User: What is the target, and where does the binder sit?

Model: It is a cupin type-2 domain-containing protein from Dikarya, possibly just one domain of it. The site spans strands and loops, mixing hydrophobic patches with several arginines. All structures and binding outcomes here come from computation, not measurement.

User: Here is the target: MPATSIPSILQSFTTLWSPRLVATVNDTDIKVAKLDGPFIFHAHPDSDELFYVLSGELTLEIEGADSVEMTAGDVYVVKRGVSHRPVARRAEVLMVERIGTVNTGDQPVSERTRVPEDVRGADT

And the starting nanobody, numbered sequentially like the target: QVQLVESGGGLVQAGGSLRLSCAASGSFSSDNVMGWYRQAPGKQRELVAAINDEGGTGYADSVKGRFTISRDNAKNTVYLQMNSLKPGDTAVYYCNLFDWSGSGFTEYWGQGTQVTVSS

Predicted structure:
Amino acid sequence: MPATSIPSILQSFTTLWSPRLVATVNDTDIKVAKLDGPFIFHAHPDSDELFYVLSGELTLEIEGADSVEMTAGDVYVVKRGVSHRPVARRAEVLMVERIGTVNTGDQPVSERTRVPEDVRGADT
Amino acid sequence: QVQLVESGGGLVQAGGSLRLSCAASGSFSSDNVMGWYRQAPGKQRELVAAINDEGGTGYADSVKGRFTISRDNAKNTVYLQMNSLKPGDTAVYYCNLFDWSGSGFTEYWGQGTQVTVSS
Repeated sequence: MPATSIPSILQSFTTLWSPRLVATVNDTDIKVAKLDGPFIFHAHPDSDELFYVLSGELTLEIEGADSVEMTAGDVYVVKRGVSHRPVARRAEVLMVERIGTVNTGDQPVSERTRVPEDVRGADT
Repeated sequence: QVQLVESGGGLVQAGGSLRLSCAASGSFSSDNVMGWYRQAPGKQRELVAAINDEGGTGYADSVKGRFTISRDNAKNTVYLQMNSLKPGDTAVYYCNLFDWSGSGFTEYWGQGTQVTVSS
């Protein structure tokens, strides 16, 4: 079973804010996405969310605290219950989060809630 | 100072089409993201569509295949072509410009344009 190429996955789509599921480890999903501009404030009440910047710039606006500014190679974990808004400048990011986590978090299920496309093994 | 001027909203029957426009004026970098958000009464504002300066686009799932965002960089204008409109698309639509300049960002909002879709 060959390795999954994250660069190849990222080159296969141009869609923004549409995470692709690239791996699952235990009860945790590994996703990649292209981000540009702001998202919405949201929180995951029962799970942490890791952001790892592959390229570009990502600012995590944290409600009630200083923003977290990230560039390629930076990792940050948003703890459960913390409201945050990702704001990106042509960023490609890897995210690690519990299976079944949706991108709008604690907001009501809405038209912005996305189920990630499963791309596991797409570059084999 | 940046101003965003929206136009093209109105009343339309279900199944109809509208085209929204938003012209940006003032001083901002070429490294920006323009987009459309909407807010229905009693609901949170949601992203509808966004487009960056390189033509990368993103859409809410509820509008994919029906709405198309485009931009004319020479005119600093973003467009939203809305086809196959449904009553659930009724909302105030806001233009947004997210400007990356210097070591930070600034976001600008239009005043909004009403879109009403009757059944």

The first step is W to I at position 100 in CDR3. The tryptophan lies against target V87, A88 and R89 and hydrogen-bonds to the A88 backbone. Does the variant gain or lose affinity?

Model: It is predicted to lose affinity, so the starting design remains the current lead. No reliable pose emerges. A small branched chain probably cannot cover this stretch as an aromatic ring does.

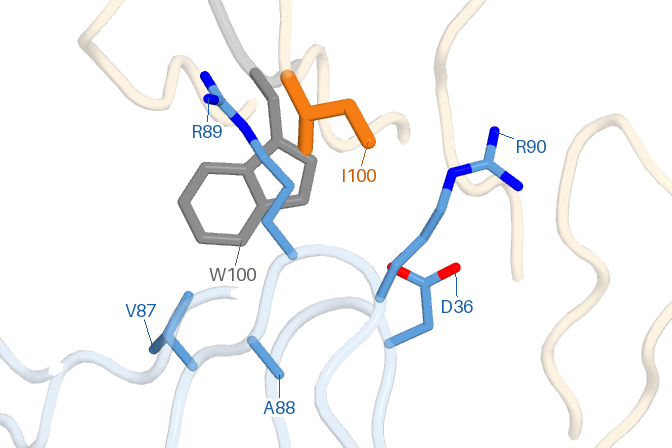
W to I at position 100 near target V87, A88 and R89, with the old side chain gray, the new one orange and target residues blue. Dashes in these pictures mark polar contacts in a single prediction; a bond that most other predictions lack is treated as absent in the text.

User: Next is G to Y at position 56 in CDR2, where glycine only grazes target T14 and L16. Would skipping it mean missing a better binder?

Model: Yes, it is predicted to bind better and becomes the current lead. The tyrosine rests on both residues, likely covering surface that glycine leaves bare. Binder N52 loses some packing against target D36.

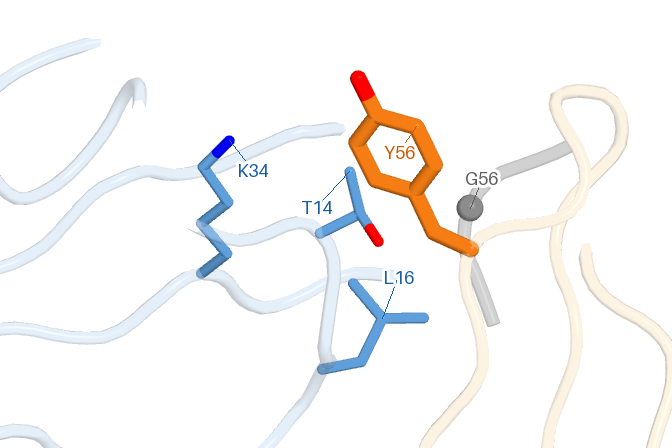
G to Y at position 56, with target T14, L16 and K34.

User: Now E to K at position 54, with Y to R at position 56. Binder E54 forms a salt bridge with target R90, and Y56 covers target T14 and L16. Should I worry?

Model: Yes, binding is predicted to worsen. K54 hardly reaches R90, while R56 keeps only T14 and sits near target K34, another positive charge. Adding cations to this basic surface is a plausible cause, though neither edit can be blamed separately.

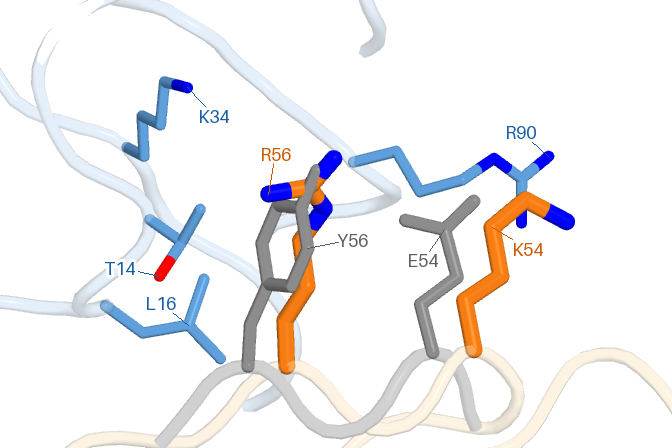
E to K at position 54 and Y to R at position 56, with target T14, L16, K34 and R90.

User: What happens to affinity with N to Y at position 52? This CDR2 asparagine hydrogen-bonds to target D36.

Model: Predicted affinity falls sharply, and the complex has no trustworthy pose. The ring is probably too bulky for a spot that suits a short polar group.

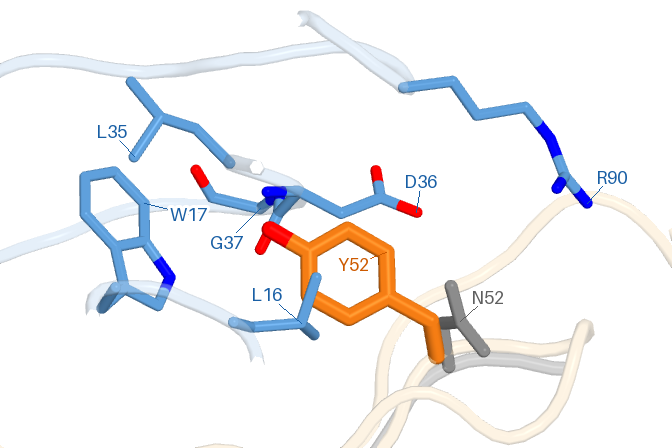
N to Y at position 52, overlaid on the earlier pose, with target L16, D36 and G37.

User: I'm tempted to pass over a CDR3 pair: W to F at position 100 and F to W at position 105. The first tryptophan covers target V87 to R89, and the phenylalanine touches V87. Would I miss anything?

Model: Yes, the pair is expected to bind better, and both edits join the current lead. F100 meets target G37, A88 and R89, while W105 spans target T59 and V87. Binder F98 gives up its G37 contact. The rings may share the surface better, but this step cannot divide the credit.

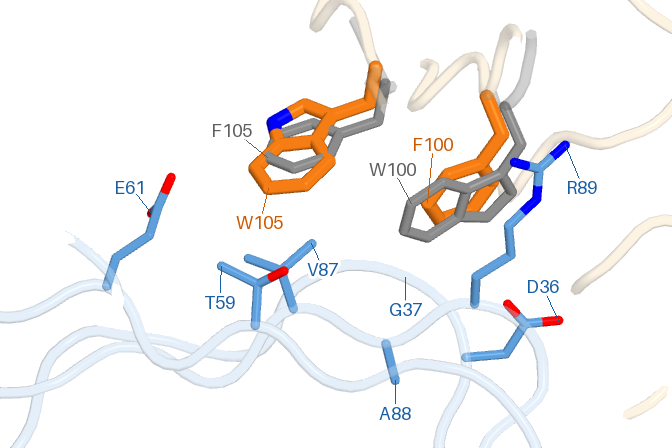
W to F at position 100 and F to W at position 105, with target G37, T59, V87, A88 and R89.

User: Could N to Y at position 52, with Y to N at position 56, wreck binding? They replace the residues that engage target D36 and target T14 and L16, respectively.

Model: Yes, modelled binding is far worse, with no dependable pose. Y52 does similar damage alone, so it may suffice to explain this, leaving the effect of N56 unknown.

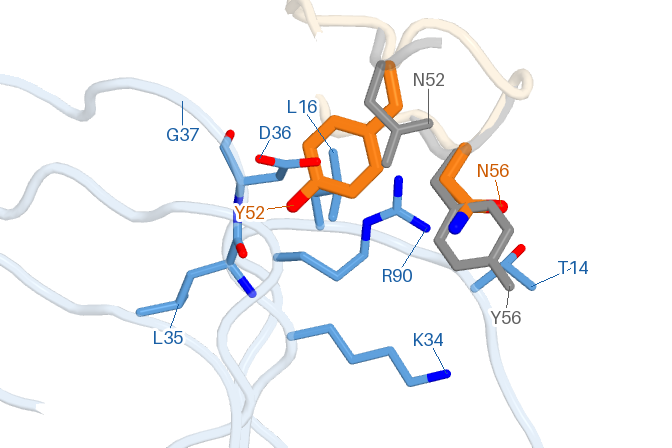
N to Y at position 52 and Y to N at position 56, overlaid on the earlier pose, with target T14, L16 and D36.

User: In CDR3, the backbone of G102 hydrogen-bonds to target R89. Does G to Y at position 102 raise or lower affinity?

Model: It lowers predicted affinity greatly, and no convincing pose remains. Glycine allows backbone angles that other residues resist, and the loop may need them to reach R89.

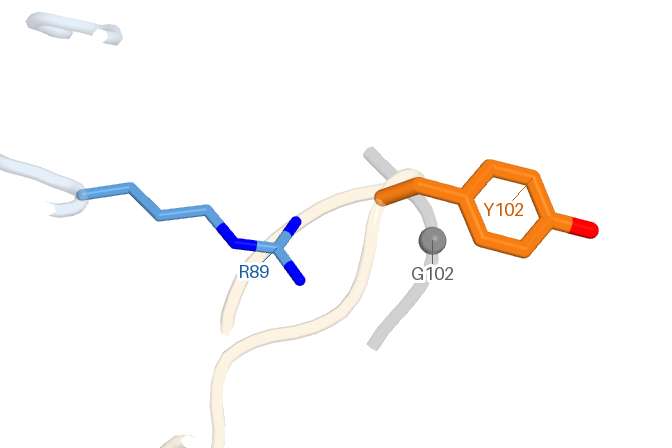
G to Y at position 102, overlaid on the earlier pose, with target R89.

User: Is F to W at position 98 worth keeping? That CDR3 ring sits on target P38 and V87.

Model: No, predicted binding declines. W98 touches the same pair and binder Y56 picks up target K34, but binder V33 loses target G37 and binder E107 loses its salt bridge to target R85. The larger ring seems to disturb its surroundings.

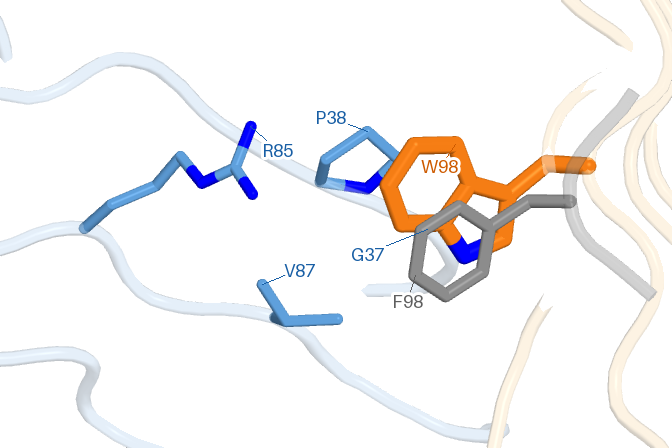
F to W at position 98, with target G37, P38, R85 and V87.

User: Should I be nervous about W to F at position 105? The tryptophan bridges target T59 and V87.

Model: Yes, this reversal is predicted to weaken binding. Phenylalanine keeps V87 but misses T59. This isolates one of the paired CDR3 edits and suggests that tryptophan's extra reach matters.

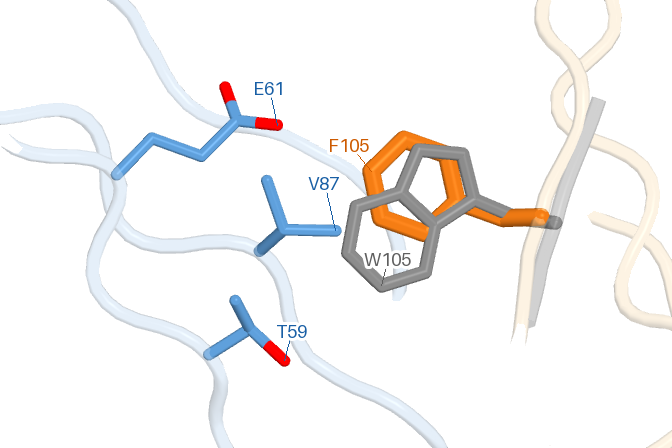
W to F at position 105, with target T59, E61 and V87.

User: Binder D31 in CDR1 forms a salt bridge with target R89. How does D to T at position 31 affect affinity?

Model: Computed affinity drops steeply. The pose shifts, and threonine merely brushes target R90. The lost negative charge probably helps anchor the binder against these arginines.

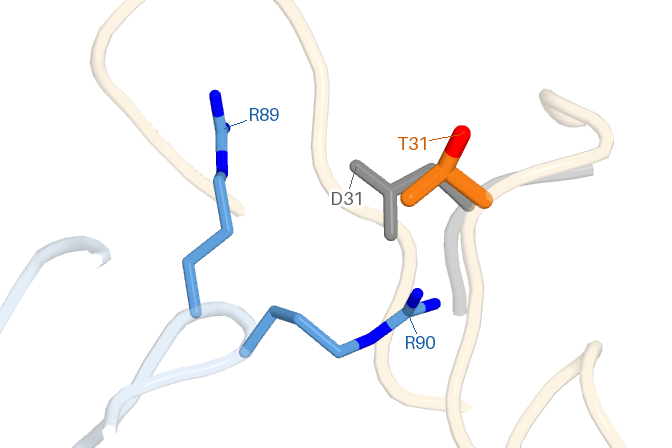
D to T at position 31, with target R89 and R90.

User: Would dropping G to W at position 102 cost me a better binder? This is again the glycine whose backbone bonds to target R89.

Model: No, it is predicted to bind worse. W102 finds no stable contact. The backbone of binder S101 takes over the R89 bond, and binder R38 and E46 approach target E111, one forming a salt bridge and the other meeting a like charge. Both aromatic replacements suggest that this loop prefers glycine.

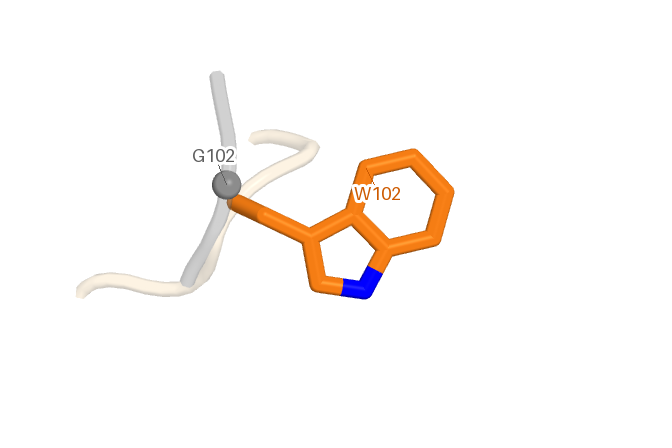
G to W at position 102, with no target residue near enough to draw.

User: I'm worried about F to G at position 98, which removes the ring on target P38 and V87. Should I be?

Model: Yes, predicted binding is much poorer, with no credible pose. Glycine likely leaves a hydrophobic gap. Since tryptophan also falls short, phenylalanine looks well sized here.

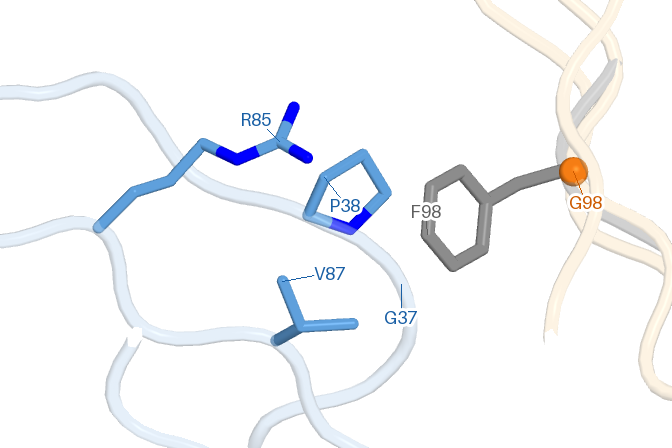
F to G at position 98, overlaid on the earlier pose, with target P38 and V87.

User: Binder G58 in CDR2 makes only glancing contact with target L16. Does G to N at position 58 gain or lose affinity?

Model: It gains predicted affinity and becomes the current lead. Asparagine leans on L16 and hydrogen-bonds to target R114. The pose shifts: binder D31 presses on target R89 but nears the like-charged D36, and binder E46 nears target E111. Binder V33 loses target G37, and binder E54 and E107 lose their salt bridges. The new contacts apparently outweigh these costs.

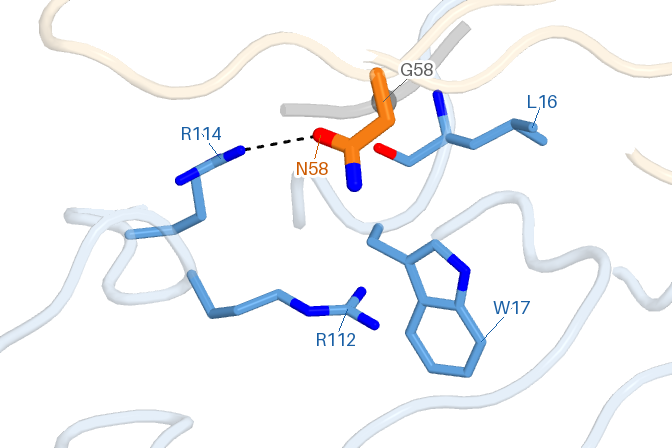
G to N at position 58, with target L16, W17, R112 and R114.

User: I'm inclined to skip Y to L at position 59, a CDR2 residue whose backbone hydrogen-bonds to target R114. Would I miss an improvement?

Model: Yes, modelled binding improves, and L59 enters the current lead. The backbone bond is unchanged, so the contacts do not explain the gain.

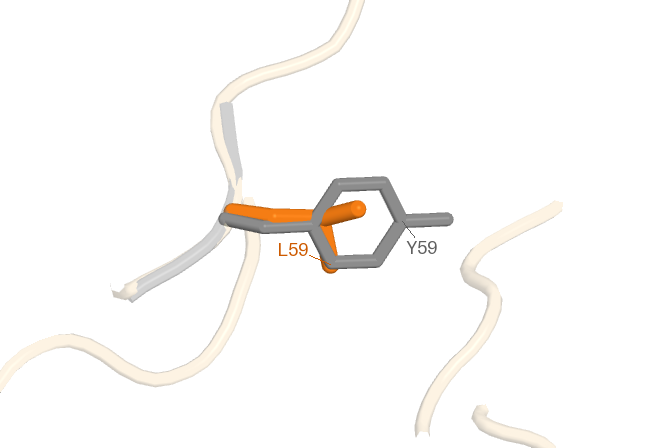
Y to L at position 59, with no target residue near enough to draw.

User: Is F to Y at position 100 a risk? In the current lead, that ring lies on target G37, V87, A88 and R89.

Model: Yes, binding is expected to weaken. Tyrosine hydrogen-bonds to target D36 and the G37 and A88 backbones, but no longer packs on G37 or V87. Those bonds may not repay the lost packing and the cost of stripping water from a hydroxyl.

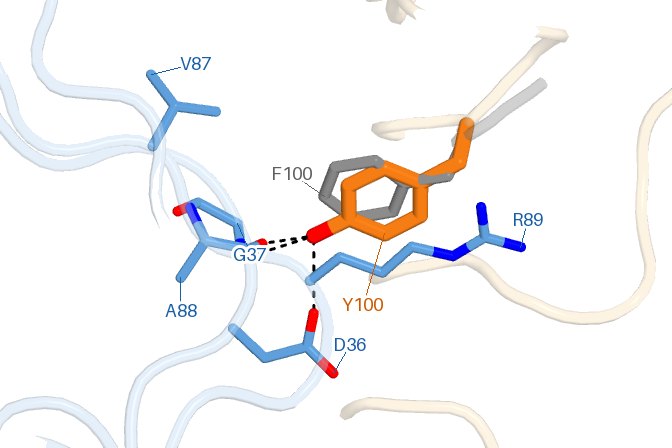
F to Y at position 100, with target D36, G37, V87, A88 and R89.

User: What about N to D at position 58? The asparagine touches target L16 and hydrogen-bonds to target R114. Does affinity rise or fall?

Model: Predicted affinity rises, making this the current lead. Aspartate keeps L16, adds target W17 and forms a salt bridge with R114, probably a stronger pairing at nearly the same size. Binder S62 loses a backbone bond to target E111, while binder K64 no longer sits near the like-charged R114.

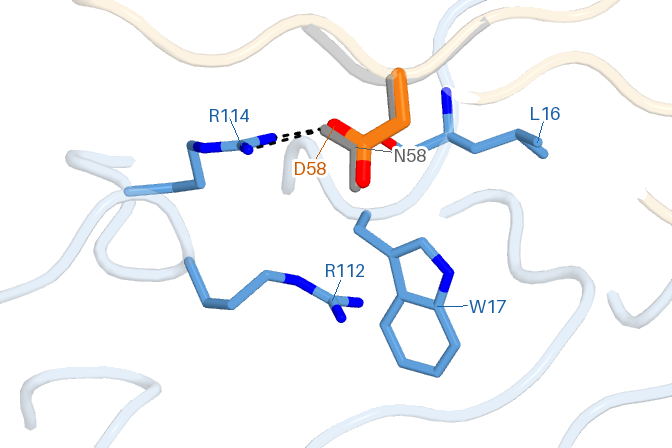
N to D at position 58, with target L16, W17, R112 and R114.

User: Which design is best overall?

Model: That one, carrying Y56, D58, L59, F100 and W105. It is predicted to bind far better than the start, with a confidently modelled interface.

Its sequence is: QVQLVESGGGLVQAGGSLRLSCAASGSFSSDNVMGWYRQAPGKQRELVAAINDEGYTDLADSVKGRFTISRDNAKNTVYLQMNSLKPGDTAVYYCNLFDFSGSGWTEYWGQGTQVTVSS

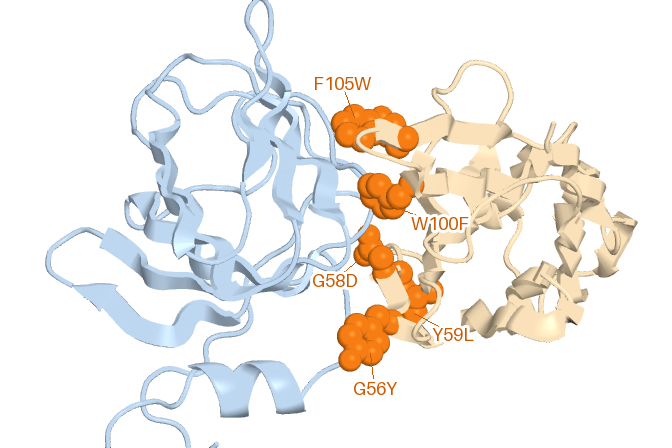
The final complex, with the target pale blue, the binder pale orange and side chains that differ from the start as orange spheres.

User: So what does this target want from a binder?

Model: The predictions favor acidic side chains facing its arginines: binder D31 at target R89 and R90, and binder D58 at target R114. They favor well-sized rings on its hydrophobic patches, with binder Y56 on target T14 and L16, and binder F98, F100 and W105 along the surface around target V87. Binder N52 is best left small and polar beside target D36, and binder G102 left as glycine. Leucine is preferred to tyrosine at binder position 59, for unclear reasons.

They argue against neutralizing binder position 31, making 54 and 56 both positive, putting large rings at 52 or 102, resizing 98, shrinking 105, or using isoleucine or tyrosine at 100.